An arginine near the C terminus of conjugal transfer protein TrbH, from Methylococcaceae, meets serine, tyrosine and glutamate side chains of the starting minibinder. All structures and outcomes here are computed, and no experiment supports them.

Target: MKYWPLLLLAIVGMGGCATPQYGNFTSHTPYTLNTTLVTDTVKQIELLYPPASTKINIGQAITKTDLFGAGLITTLRNHGYAVQEFNEKYPLSDAGINLRYIIDVPATTYQNLYLIKIMLGTDTLSRAYAMQNDTVIPAGSWARREN

Starting binder: MKELEEEKKDETIEMSYELGGSKYYFIFDFDEGSKLLELLENDNPEKLEKIEDILLRYLFGDDEDEEDYEEFRQIFRKFLEKIQRKFLERRRRR

Predicted starting complex, target first:
Amino acid sequence: MKYWPLLLLAIVGMGGCATPQYGNFTSHTPYTLNTTLVTDTVKQIELLYPPASTKINIGQAITKTDLFGAGLITTLRNHGYAVQEFNEKYPLSDAGINLRYIIDVPATTYQNLYLIKIMLGTDTLSRAYAMQNDTVIPAGSWARREN
Amino acid sequence: MKELEEEKKDETIEMSYELGGSKYYFIFDFDEGSKLLELLENDNPEKLEKIEDILLRYLFGDDEDEEDYEEFRQIFRKFLEKIQRKFLERRRRR
């Protein structure tokens, strides 16, 4: 009896063209990391943009497993920001401040190091964080790039 | 008058640099920065250099010229070396 091999076309990554540029690319991260990142991010946003006069547009899809993204939206709203969630048809808006982010783990031997990059309007903010005994410690100050 | 409460609680070093039409700001808080140095096996410049490159690529972006990136990296390294020297100076005073 002969079976057609099910073509497990491993979807060889169609590299380069379809890779998401923004998102939370971490996995199995503890709750304390995500809450620390949200708290620090909202603090930076408050230093740059007052809540009462600011609408924030999330410029990327937030997956169900992205606890940072979900926490960020909730915390921004609790702090008084108008937050527009990602709209695939209109991902960016002129009526507010566009926000995108990258959270990643560097490809090094330092497996307890986490990086965050936040694109906020025309500025870029970045910071590193370290994990020690389930405690999250900022591993430096914020760096800011103005265009 | 309470003299200089900020001087005893917080010390920061700020540096800015303009390259390729972008302006970069680095603000280093000694309490946070000393934790970074300790975490990265203090006084191991090879490990610091690798972390430096990772952070700079995230901040600088992928669109810039490699020569401009290398210039930016050298400036950032000098900033980190200044911070490390001040960190060691403060430890000796304690």

The arginine is R145. The binder's second strand pairs with the target strand carrying it, while its second and third helices cover the neighbouring sheet and loops. Residues numbered above 100 belong to the target, and the rest to the binder unless stated. Each variant is compared with the incumbent, the best design so far.

Swapping Y to M at position 24 gives a predicted loss. Y24 rests against R145, whereas the methionine variant cannot be placed reliably. A flexible chain may substitute poorly for a flat ring beside arginine.

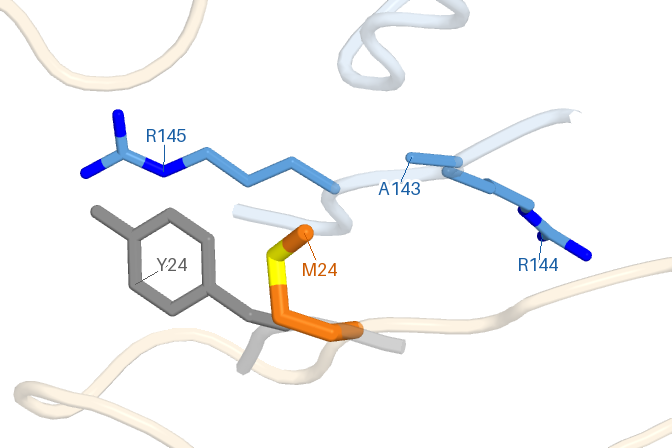
Y to M at position 24 near target A143, R144 and R145, with the old side chain gray, the new one orange and target residues blue. Throughout, dashed lines are the polar contacts of just the one model drawn; only those that persist from model to model count as bonds in the text.

L to E at position 59 underperforms in silico. L59, in the third helix, contacts A143, and with glutamate the binding mode becomes uncertain. Burying a charge against this small nonpolar residue is probably costly.

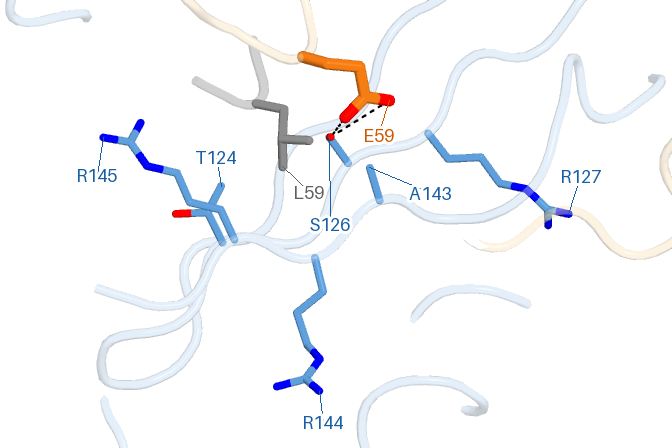
L to E at position 59, with target S126, A143 and R145.

Y to E at position 24 is a predicted loss. Although glutamate could in principle pair with R145, no dependable complex emerges. As with methionine, the missing ring is a plausible cause.

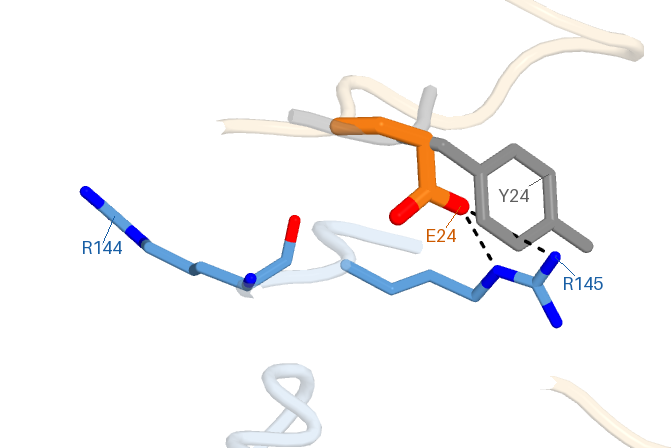
Y to E at position 24, with target R144 and R145.

F to Y at position 60 leaves the prediction about level. F60 makes a backbone hydrogen bond to R145, which tyrosine only grazes. E64 loses its salt bridge to R145 while L59 gains contact with S126, and the incumbent stays.

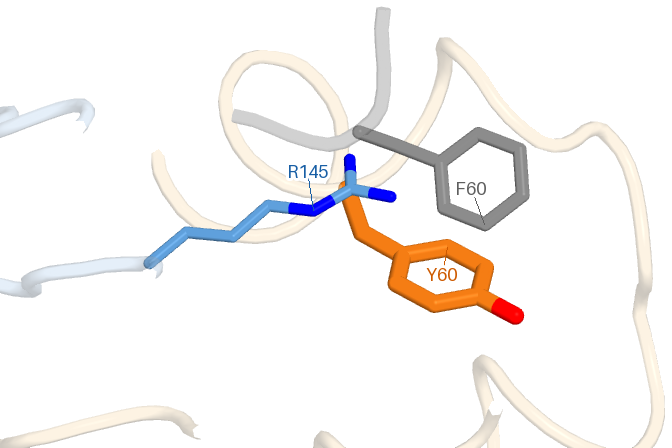
F to Y at position 60, with target R145.

L to Q at position 39 brings a predicted loss. L39, in the second helix, has no persistent target contact, so lost contacts do not explain why the variant docks ambiguously. A polar amide may disturb the binder's own packing.

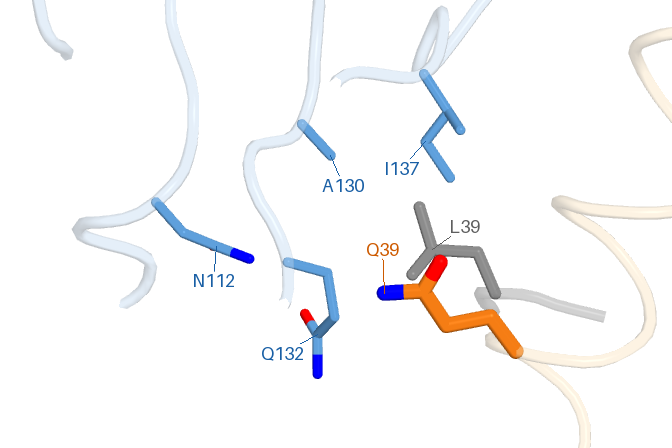
L to Q at position 39, with target A130, Q132 and I137.

I to V at position 27 is roughly neutral in silico. The binder shifts, trading this residue's backbone hydrogen bond to S141 for one with W142. L55 reaches R127, but I51 leaves Y110 and Y58 loses its bond to D104. Either branched side chain appears to support strand pairing.

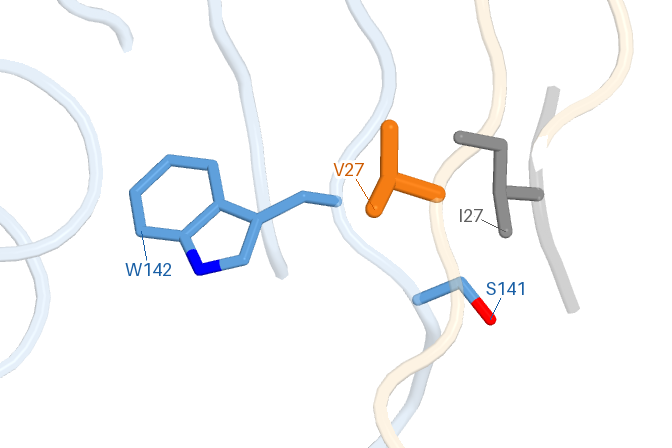
I to V at position 27, with target S141 and W142.

L to I at position 39 makes little predicted difference. Isoleucine brushes Q132 and I137, where leucine had no lasting contact, although I54, Y58 and F60 lose interactions. Retaining hydrophobic character may be why it is tolerated, and the swap is not kept.

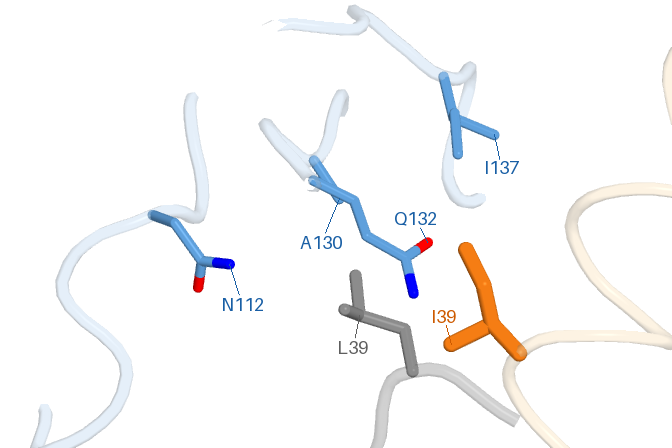
L to I at position 39, with target Q132 and I137.

With Y to V at position 58, the design underperforms in silico. Y58 lies against I102, D104, L115 and K117, hydrogen bonding to D104 and, through backbone, to K117. The valine variant has no trustworthy placement, probably because a short side chain without a hydroxyl cannot span this patch.

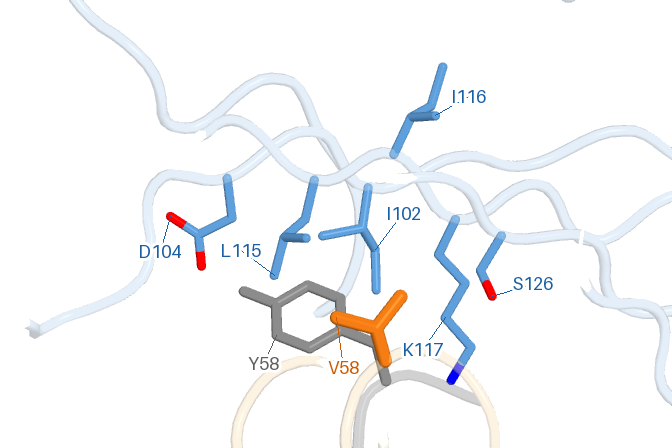
Y to V at position 58, laid onto the earlier design's pose, with target I102, D104, L115 and K117.

K to E at position 50 yields a predicted gain. Lysine makes no sustained target contact, whereas glutamate lies against the loop residue Y110 and hydrogen bonds to it, as suits a carboxylate beside tyrosine. E52 also gains hydrogen bonds to S141, and L55 meets S126, so the benefit may be distributed along the helix. This variant becomes the incumbent.

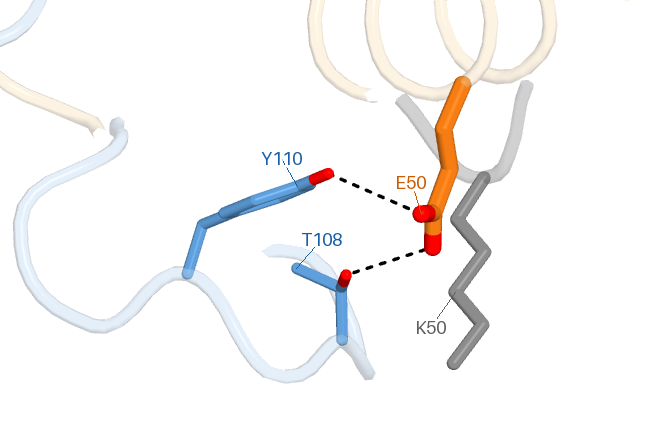
K to E at position 50, with target T108 and Y110.

F to M at position 28 produces a predicted loss. Methionine keeps the contact with G140 and adds S141, but E52 loses its bond to the S141 backbone, and L39 leaves the A130 and Q132 contacts it has in the incumbent. The rigid ring may help hold neighbouring elements in place.

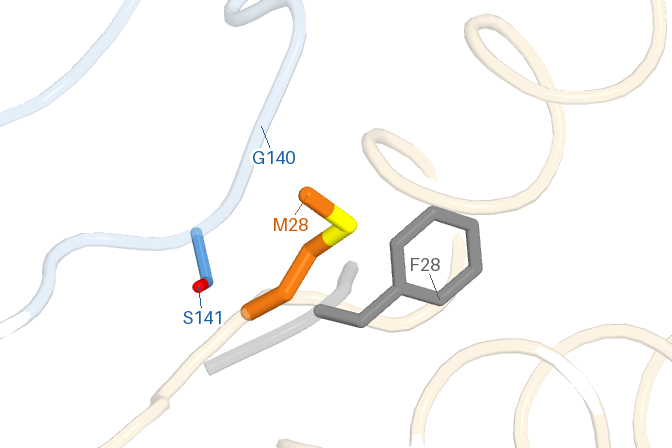
F to M at position 28, with the old binder laid onto the new pose, beside target G140 and S141.

For S to G at position 22, the predicted loss is large. S22 hydrogen bonds to R145 and N147, and without it the complex is poorly defined. Glycine removes the hydroxyl and, following two other glycines, may loosen the start of the strand.

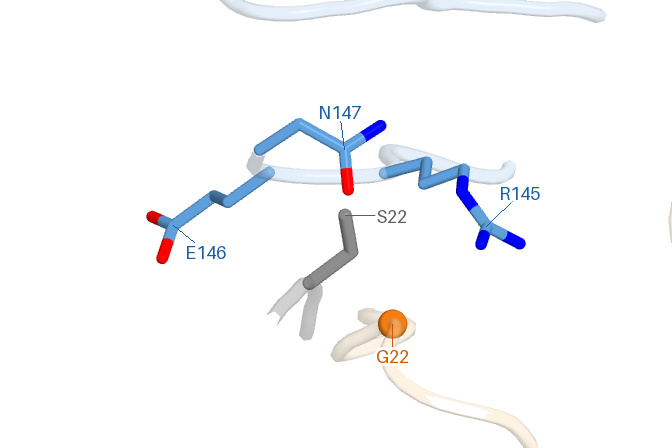
S to G at position 22, with target R145, E146 and N147.

F to T at position 26 underperforms severely in silico. F26 covers A143, while the threonine variant finds no reliable position. A small polar side chain probably leaves a gap over this alanine.

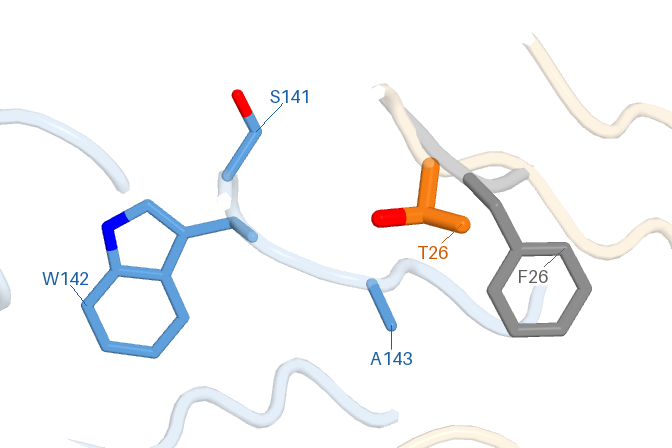
F to T at position 26, with target S141, W142 and A143.

I to P at position 27 registers a predicted loss. In the incumbent, I27 bonds backbone to backbone with W142, and with proline the docking is uncertain. Proline lacks an amide hydrogen and distorts strands, which could explain why it differs from valine.

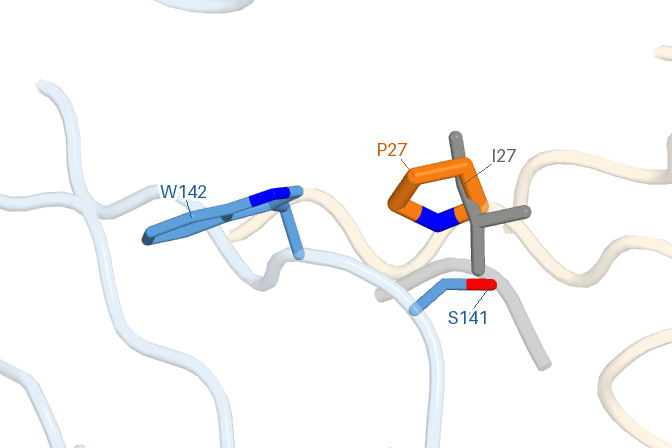
I to P at position 27, with target S141 and W142.

L to H at position 59 outperforms the incumbent by a wide margin in silico. Histidine keeps leucine's current contacts with T124, S126 and A143, reaches R144 and hydrogen bonds to S126. Unlike glutamate, it can plausibly supply both a ring surface and polarity without burying a charge. F26 and E52 gain packing with S141 and L39 with T135, while E50 loses its hydrogen bond to Y110. The new incumbent carries E50 and H59.

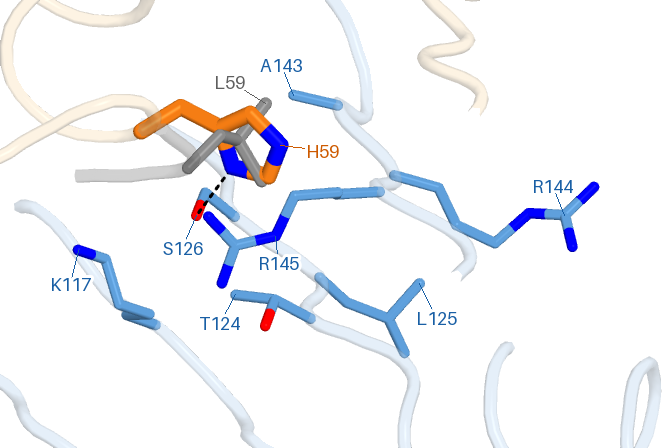
L to H at position 59, with target T124, S126, A143 and R144.

L to W at position 36 results in a predicted loss. Leucine contacts I137 and A139, whereas tryptophan trades I137 for A130. L39 leaves T135, and E32 leaves P138 and approaches the like charge of target D40. The bulky indole may displace the second helix.

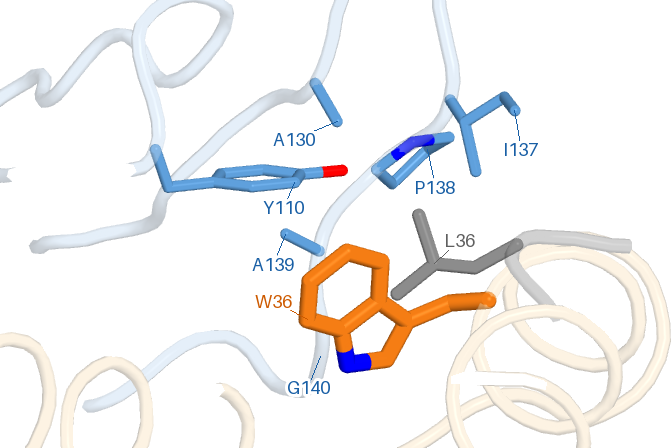
L to W at position 36, with target A130, I137 and A139.

A large predicted loss follows E to R at position 52. E52 fits against G140 and S141, hydrogen bonding to the serine's side chain and backbone. The arginine variant has no convincing placement, consistent with a loop that suits a shorter hydrogen bond acceptor.

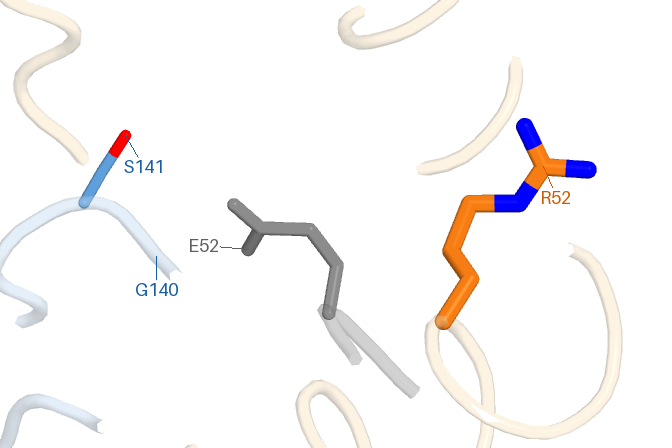
E to R at position 52, with target G140 and S141.

E to F at position 64 underperforms sharply in silico. The loop glutamate forms a salt bridge with R145, while phenylalanine makes no stable target contact. D63 takes over the salt bridge, but F26 and L55 leave S141 and Y58 loses its bond to the I102 backbone. The position of the acidic partner therefore seems to matter.

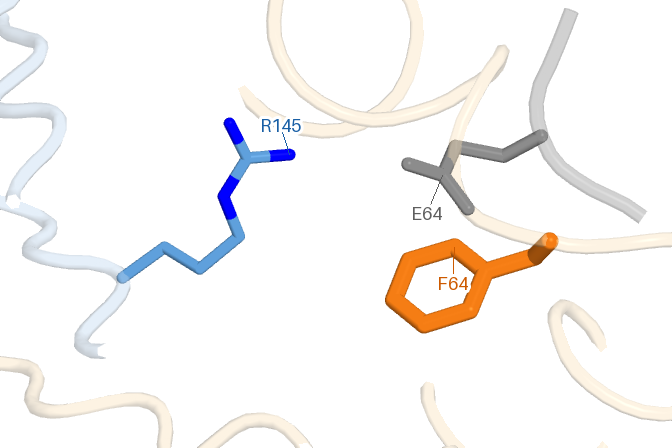
E to F at position 64, with target R145.

The best design combines K to E at position 50 with L to H at position 59. It has a confidently predicted interface and far outperforms the start in silico.

Final binder: MKELEEEKKDETIEMSYELGGSKYYFIFDFDEGSKLLELLENDNPEKLEEIEDILLRYHFGDDEDEEDYEEFRQIFRKFLEKIQRKFLERRRRR

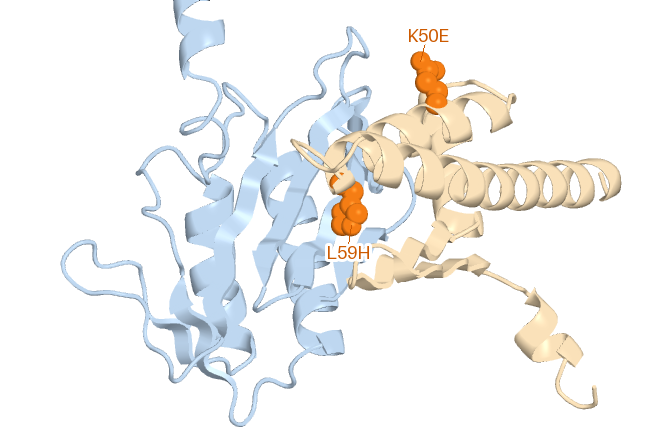
The final complex, with the target pale blue, the binder pale orange and side chains that differ from the start as orange spheres.

The predictions favor a binder strand that pairs through positions 23, 25 and 27 with E146, R144 and W142, with isoleucine or valine at 27 and no proline. Around R145 they favor serine at 22, tyrosine at 24 and glutamate at 64. Phenylalanines at 26 and 28 cover A143 and G140, and the nonaromatic replacements tested are predicted losses.

In the third helix, the preferred residues combine packing with hydrogen bonding capacity: glutamate at 50 beside Y110, glutamate at 52 against S141, tyrosine at 58 across L115 and K117, and histidine at 59 against S126 and A143. Near I137, the predictions favor medium aliphatic side chains at 36 and 39. They disfavor tryptophan at 36, glutamine at 39, arginine at 52, valine at 58 and glutamate at 59.